# Reshaping a minibinder against PhnG

Our target is the bacterial phosphonate metabolism protein PhnG: MPALHTSDPHTEQHTERRRRWMGVLAKAAPDEVAAAWQRLAPKPAYELLRRPETGLVMVRGRTGGDGAPFNLGEMTVTRCSVRLEGGAVGHAWVAGRRADHAERAAVLDALMQDPARHAAVAPEIDRLEAAMATRRDRAAREAAATRVDFFTMVRGED

We start from this 65-residue minibinder: GLVMTAYFLDKDNKEISDTENLELTSVDPAATVDPDGNRAYFKGTATNKKTGKKYKALLELKEED

Folding the sequences together gives this model.
Amino acid sequence: MPALHTSDPHTEQHTERRRRWMGVLAKAAPDEVAAAWQRLAPKPAYELLRRPETGLVMVRGRTGGDGAPFNLGEMTVTRCSVRLEGGAVGHAWVAGRRADHAERAAVLDALMQDPARHAAVAPEIDRLEAAMATRRDRAAREAAATRVDFFTMVRGED
Amino acid sequence: GLVMTAYFLDKDNKEISDTENLELTSVDPAATVDPDGNRAYFKGTATNKKTGKKYKALLELKEED
């Protein structure tokens, strides 16, 4: 099992905060990220370090963690990396063929790291996270309701 | 190029050894990305084709020589 390493608690806390917004950006609906992008003013100046690139990646499993790899299928992934004029570097990896989403997410990641722009962008991250939580809560309520009906009518097992 | 490795976990997040009948059945598109951008992690679900039992999957995506 891969582990994320840090050498001290302050680095770990910083890494965890960034993982939060990167995950939010990757999971947010494309139209929600596009809306957050539209509200961003002024638009930042940036350059592409890694153009939005979509690729098909072989998914390989390992028997018992140490065993020989075996093929599980394929997954489409889009990656982008940018540098803001101020030097902050942002990265995004998103599932699917999502060039615009990956670029916007990478820029927003960079802006969250920029002390001058963080406060203006953080509410957009919070808005995206709230929308995700709403979708998750609705899905959980619908799944729970279905599970109750299922157990009422049939014997339930995992 | 990019390489994605799947690790399969039980309910206690311990890596399981009986993986030969597993099929990756869903992937959560929300990636966790290392701060340097060199690795990404996706969560998923695997199903045993013979028993129907489900397991967590952790998918590590990284650049390899």

The site is a face of the target's sheet, with helices alongside. The binder's first strand pairs with the target backbone at Met58 and Arg60, while nonpolar binder side chains meet the target's Val57, Met75, Val77 and Trp93. A binder loop runs past the target's Arg18, Met22 and Lys27.

Every structure and outcome here is computed, and none has been checked by experiment. Each trial makes its swaps on the running best, initially the starting design, and is compared with it.

## Trial 1: S17Q+A40W

The binder's Ser17, in a loop, grazes the target's Gly64, and its Ala40, on the third strand, rests against the target's Trp93. The S17Q+A40W variant is predicted to lose affinity. It has no reliably modelled position on the target, so we cannot read new contacts. Tryptophan may be too big for alanine's space, but either swap could be responsible.

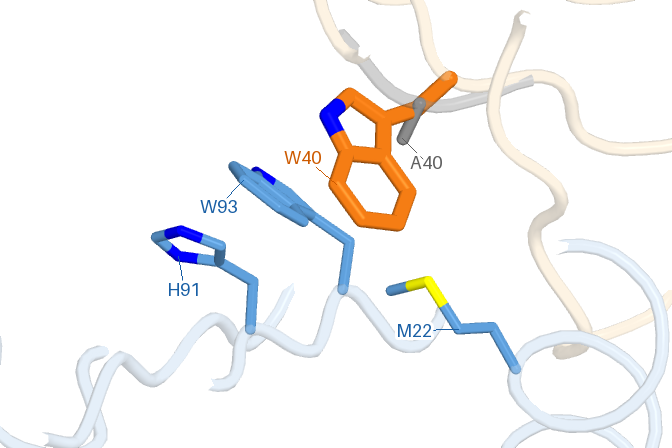
A40W near the target's Met22, His91 and Trp93, with the old side chain gray, the new one orange and target residues blue. Here and below, any dashes link polar atoms that lie close in one sampled model; the text counts only contacts that most of the models share.

## Trial 2: D28S

The binder's loop residue Asp28 forms a salt bridge with the target's Lys27. For D28S, predicted binding is about steady, so we keep aspartate. Serine makes no lasting contact, while the binder's Glu15 gains a salt bridge to the target's Arg62. The original bridge may be worth little, or the new one may compensate.

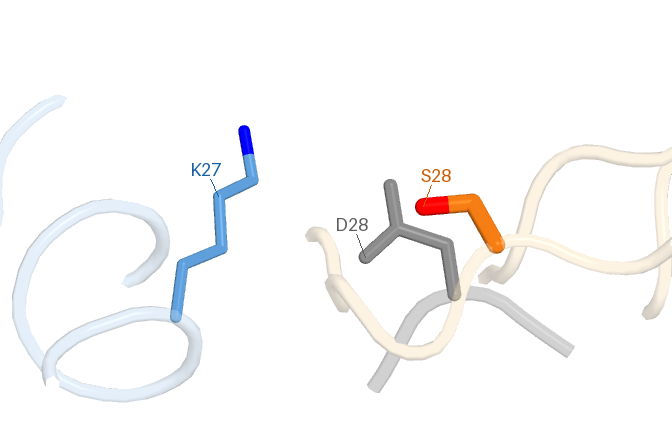
D28S beside the target's Lys27.

## Trial 3: A6N+E15Q

The binder's Ala6, on the first strand, hydrogen-bonds backbone to backbone with the target's Arg60, and its Glu15 brushes the target's Gly64. Introducing A6N+E15Q lowers predicted affinity. The binder's placement becomes uncertain. A larger, polar residue might disturb the strand pairing, though we cannot separate that from the lost charge at position 15.

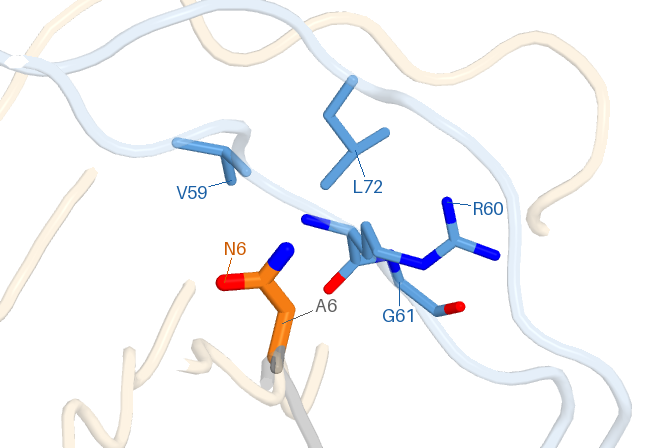
A6N with the target's Val59, Arg60, Gly61 and Leu72.

## Trial 4: S17H+A40L

Again we change the binder's Ser17, at the fringe near the target's Gly64, and its Ala40, against the target's Trp93. The S17H+A40L variant is expected to lose affinity. No dependable complex emerges. Crowding at position 40 would fit both this result and trial 1, but so would a need for serine at 17.

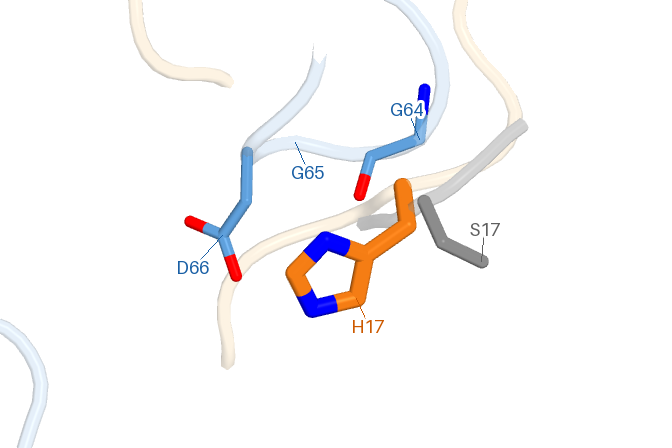
S17H near the target's Gly64, Gly65 and Asp66.

## Trial 5: L2W

Leu2, on the binder's first strand, touches the target's Val57 and Trp93. For L2W, predicted binding is much higher, and this becomes the running best. Tryptophan keeps those partners and reaches the target's Glu53, Thr54, Gly55 and Arg79. Its broad ring probably covers sheet surface that leucine leaves open, outweighing a lost backbone hydrogen bond between the binder's Met4 and the target's Met58.

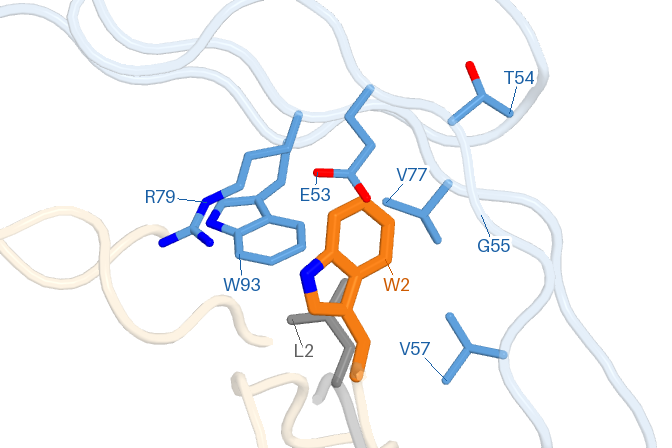
L2W among the target's Glu53, Thr54, Gly55, Val57, Val77, Arg79 and Trp93.

## Trial 6: A30E+A40T

The binder's loop residue Ala30 lies against the target's Gly23 and Lys27, and its Ala40 against the target's Trp93. Introducing A30E+A40T sharply lowers predicted affinity. The binder has no trustworthy placement, so contacts cannot tell us why. Both swaps put larger, more polar groups where a methyl group meets the target, and either might fit poorly.

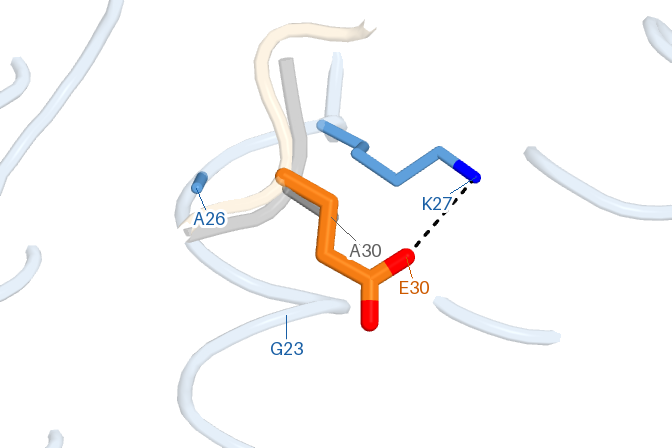
A30E beside the target's Gly23, Ala26 and Lys27.

## Trial 7: L22H+P35E

The binder's Leu22, on the second strand, skims the target's Leu72, and its loop residue Pro35 now touches the target's His5. The L22H+P35E variant is predicted to gain affinity, and we carry both swaps forward.

His22 stays marginal, and Glu35 only brushes the target's Arg18 and His91. Elsewhere, the binder's Glu20 gains contact with the target's Thr63 and Phe70, and its Tyr41 with the target's Ala3. The benefit may be indirect, and we cannot assign it to either swap.

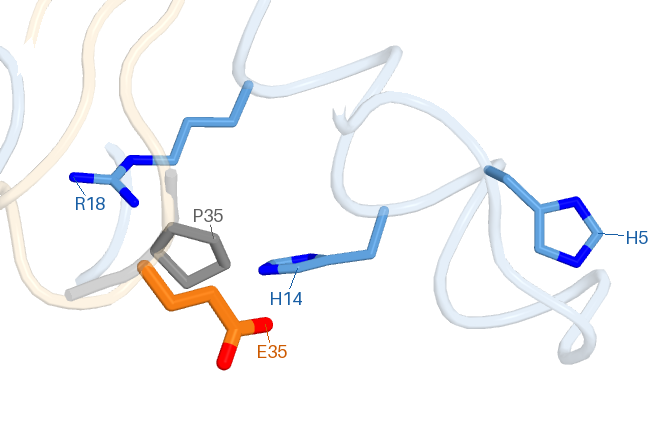
P35E near the target's His5, His14 and Arg18.

## Trial 8: H22M

The binder's new His22 makes only glancing contact with the target's Leu72. For H22M, computed binding is essentially unchanged, and histidine stays. Methionine is just as peripheral, which probably explains the tolerance. The binder's Thr19 and Glu20 leave the target's Phe70, while its Phe42 picks up the target's Val77.

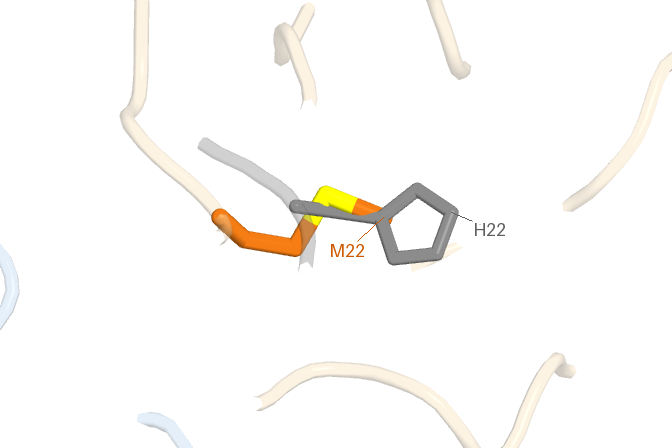
H22M, with no target residue close enough to draw.

## Trial 9: K54E

Lys54, on the binder's fourth strand, has no regular partner on the target. Introducing K54E leaves predicted affinity about where it is, so we keep lysine. Glutamate finds no partner either. Reversing a charge seems to matter little this far from the core of the interface.

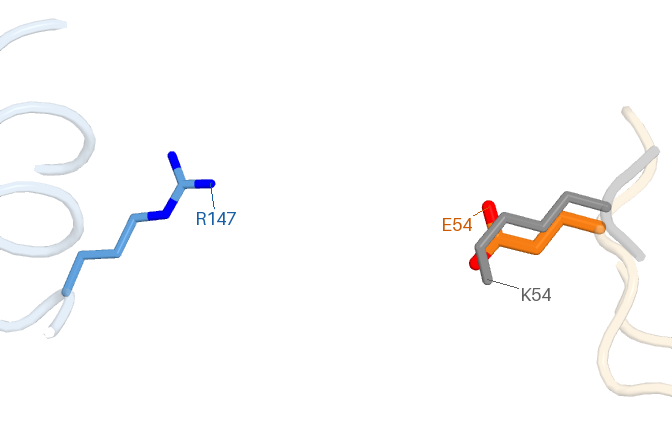
K54E with the target's Arg147.

## Trial 10: D28Q

We return to the binder's Asp28, which leans on the target's Lys27 and forms a salt bridge with it. The D28Q variant is expected to gain affinity, and it becomes the running best.

Glutamine lies against the target's Ala26, and the binder shifts. Its Pro29 and Ala30 gain backbone hydrogen bonds to the target's Ala95 and Ala26 respectively, and its Glu15 bridges to the target's Arg62. Serine also removes the charge without a predicted gain, so the benefit probably comes from how the longer side chain reseats the loop.

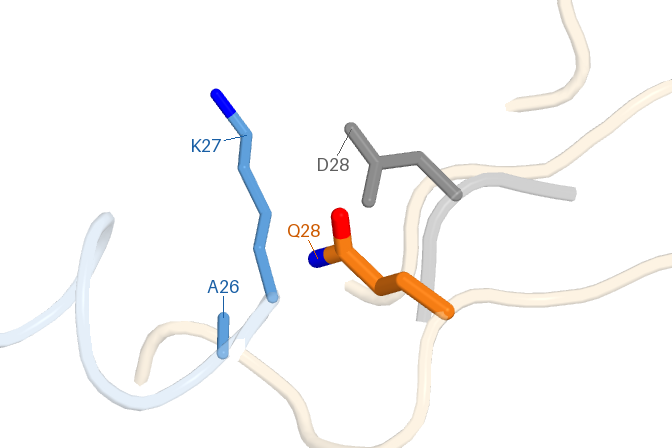
D28Q beside the target's Ala26 and Lys27.

## Trial 11: F42A

Phe42, on the binder's third strand, sits among the target's Met75, Val77, Trp93, Val94 and Ala95. For F42A, predicted binding is far lower, and phenylalanine stays. Alanine holds none of these contacts, and the backbone bond from the binder's Ala30 to the target's Ala26 also goes. Removing the ring likely leaves a hole over this hydrophobic patch.

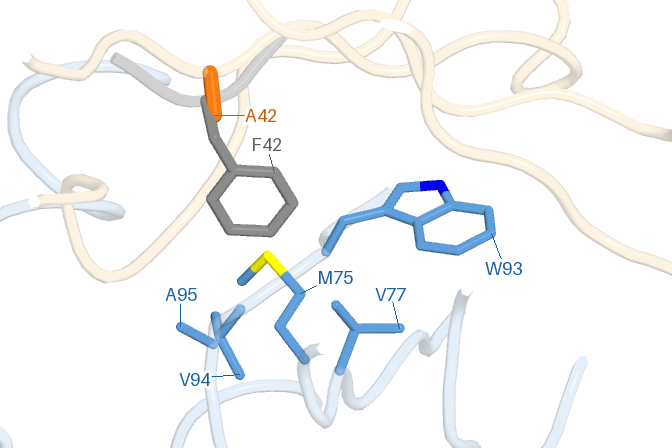
F42A facing the target's Met75, Val77, Trp93, Val94 and Ala95.

## Trial 12: E35R+E63L

The binder's Glu35 now hydrogen-bonds through its backbone to the target's His91, and its Glu63, on the fourth strand, forms a salt bridge with the target's Arg79. Introducing E35R+E63L roughly preserves predicted affinity, and neither swap is kept. Arginine retains the backbone bond, while leucine loses the bridge and gains no partner. That bridge looks dispensable, unless the swaps offset each other.

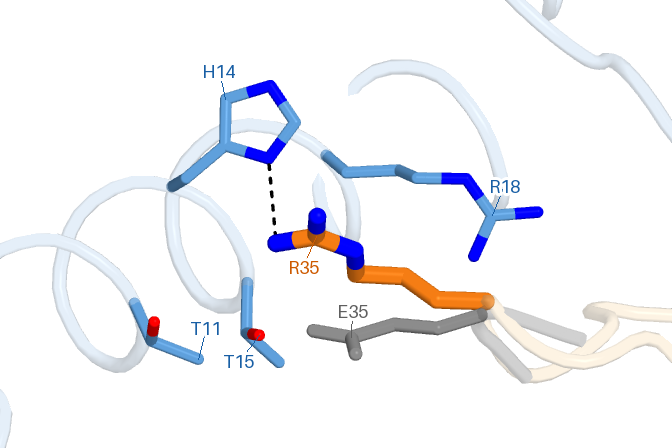
E35R near the target's Thr11, His14, Thr15 and Arg18.

## Trial 13: M4G+P29W

The binder's Met4 touches the target's Val59 and Met75, and its backbone pairs with the target's Arg60. The binder's Pro29 meets the target's Lys27 and Ala28, with a backbone bond to Ala95. The M4G+P29W variant is predicted to lose a great deal of affinity.

The binder shifts. Gly4 pairs with the target's Met58 and Arg60 but has no side chain to bury. Trp29 touches the target's Ala26 and Lys27 but lacks the bond to Ala95. Either loss could account for the drop.

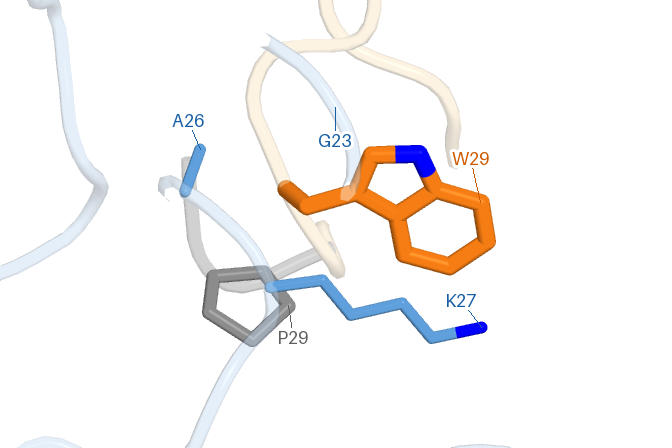
P29W near the target's Gly23, Ala26 and Lys27, with the old binder overlaid on the new pose.

## Trial 14: A30R

The binder's Ala30 now nestles against the target's Ala26 and Val94, with a backbone bond to Ala26. For A30R, predicted binding is lower. Arginine keeps those contacts and adds hydrogen bonds to the target's His101 and the backbone of its Leu25 and Ala28. The extra contacts do not explain the loss, but confining a long, charged side chain may cost more than they return.

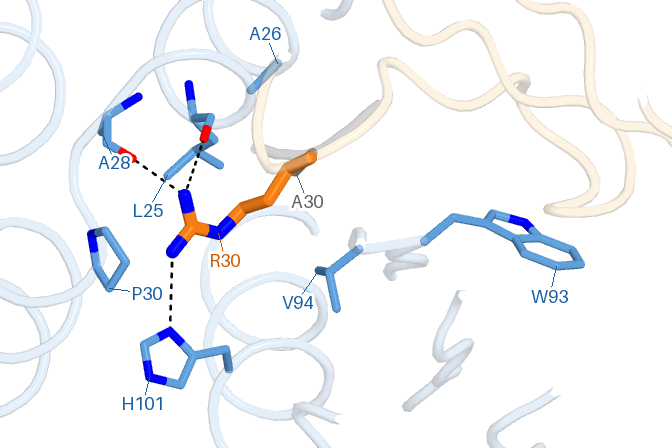
A30R among the target's Leu25, Ala26, Ala28, Pro30, Trp93, Val94 and His101.

## Trial 15: Y7I+A30L

The binder's Tyr7, on the first strand, lies along the target's Arg62, and its Ala30 still sits at the target's Ala26 and Val94. Introducing Y7I+A30L lowers predicted affinity. Isoleucine hardly reaches Arg62. Leucine adds contact with the target's Leu25 and Ala105 but loses the backbone bond to Ala26. Together with the arginine result, this suggests position 30 prefers something small, though Y7I may contribute.

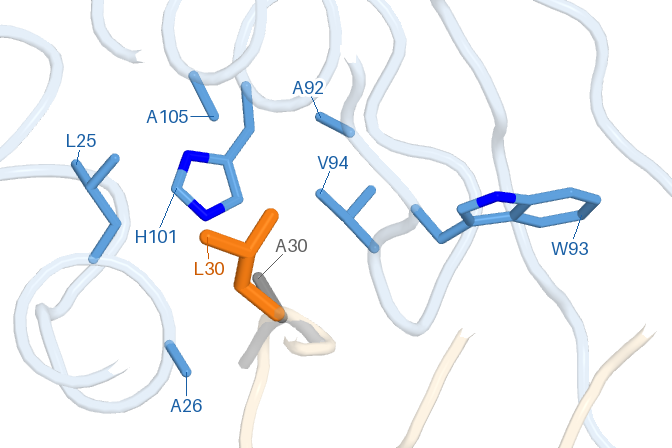
A30L among the target's Leu25, Ala26, Ala92, Trp93, Val94, His101 and Ala105.

## Trial 16: M4W

Now we change only the binder's Met4, which rests on the target's Val59 and Met75 and pairs with the backbone of Arg60. The M4W variant is expected to lose much of its affinity. Tryptophan also reaches the target's Val57 and Val77, but the binder's Trp2 loses the target's Thr54, and its Val33 loses the target's Arg18 and Ala92. The rigid ring may unseat other contacts where flexible methionine fits.

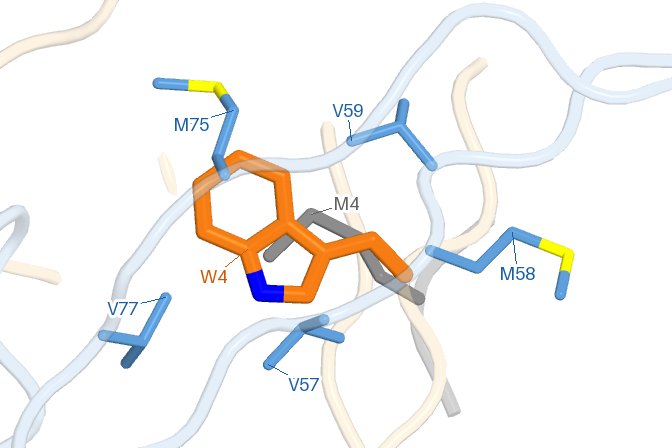
M4W with the target's Val57, Met58, Val59, Met75 and Val77.

## Trial 17: E35K

The binder's Glu35 holds the target's His91 through a backbone hydrogen bond. For E35K, predicted binding is about level, and glutamate stays. Lysine makes the same bond, as arginine does. A contact through the main chain plausibly explains why either charge serves.

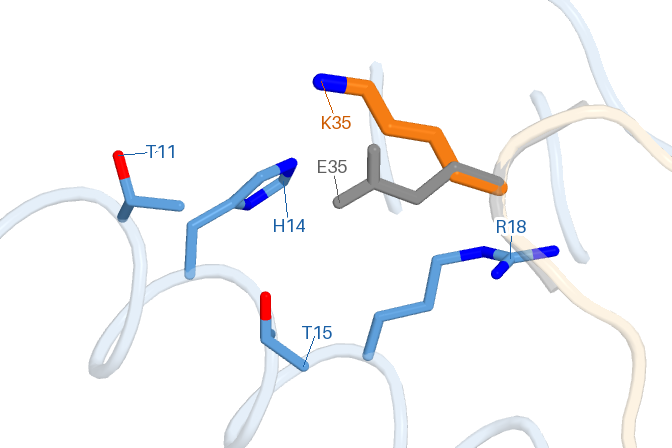
E35K near the target's Thr11, His14, Thr15 and Arg18.

## Trial 18: Y7F

The binder's Tyr7 rests against the target's Arg62, and this swap removes just its hydroxyl. Introducing Y7F keeps predicted affinity about the same, so tyrosine remains. Phenylalanine has no persistent contact with the target, suggesting that the touch on Arg62 contributes little.

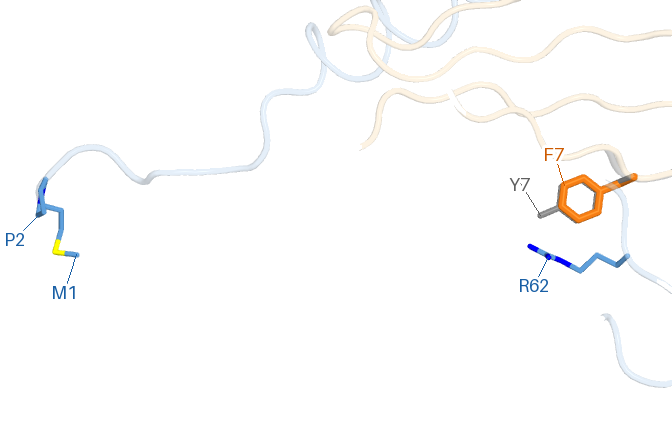
Y7F with the target's Met1, Pro2 and Arg62.

## What this target wants from a binder

The best design overall comes from trial 10 and carries L2W+L22H+D28Q+P35E. It has a confidently modelled interface and is predicted to bind far better than the start.

Here is its sequence: GWVMTAYFLDKDNKEISDTENHELTSVQPAATVDEDGNRAYFKGTATNKKTGKKYKALLELKEED

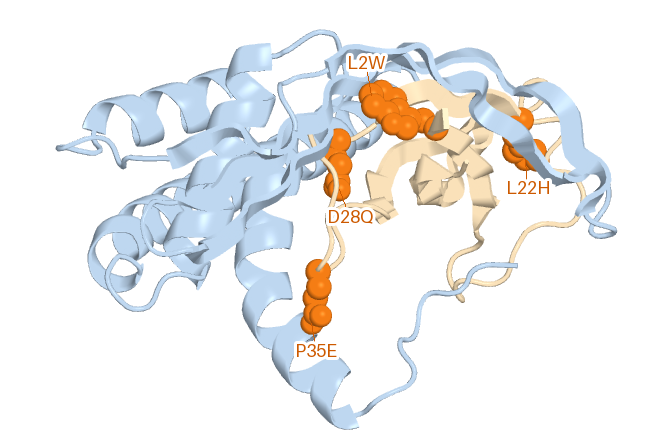
The whole final complex, with the target pale blue, the binder pale orange and side chains that differ from the start as orange spheres.

The predictions favor a binder that pairs its first strand with the target's backbone at Arg60 and covers the sheet with well-fitted hydrophobic side chains. They favor tryptophan at binder position 2, spanning the target's Val57, Arg79 and Trp93, and phenylalanine at 42, over the target's Met75, Val77 and Trp93. At binder position 4, they prefer flexible methionine to bulky tryptophan.

In the binder's loop, they favor glutamine at 28 and a small residue at 30, with backbone bonds to the target's Ala26 and Ala95. Keeping the binder's Ala6, Pro29 and Ala40 looks prudent, although each is changed only alongside another swap. Binder positions 22, 35 and 54 tolerate the alternatives tried, and the salt bridges to the target's Lys27 and Arg79 appear optional.

The predictions disfavor removing the ring at binder position 42 and adding bulk at 4 or 30. At those two positions, a larger side chain touches more of the target and is still predicted to bind less well.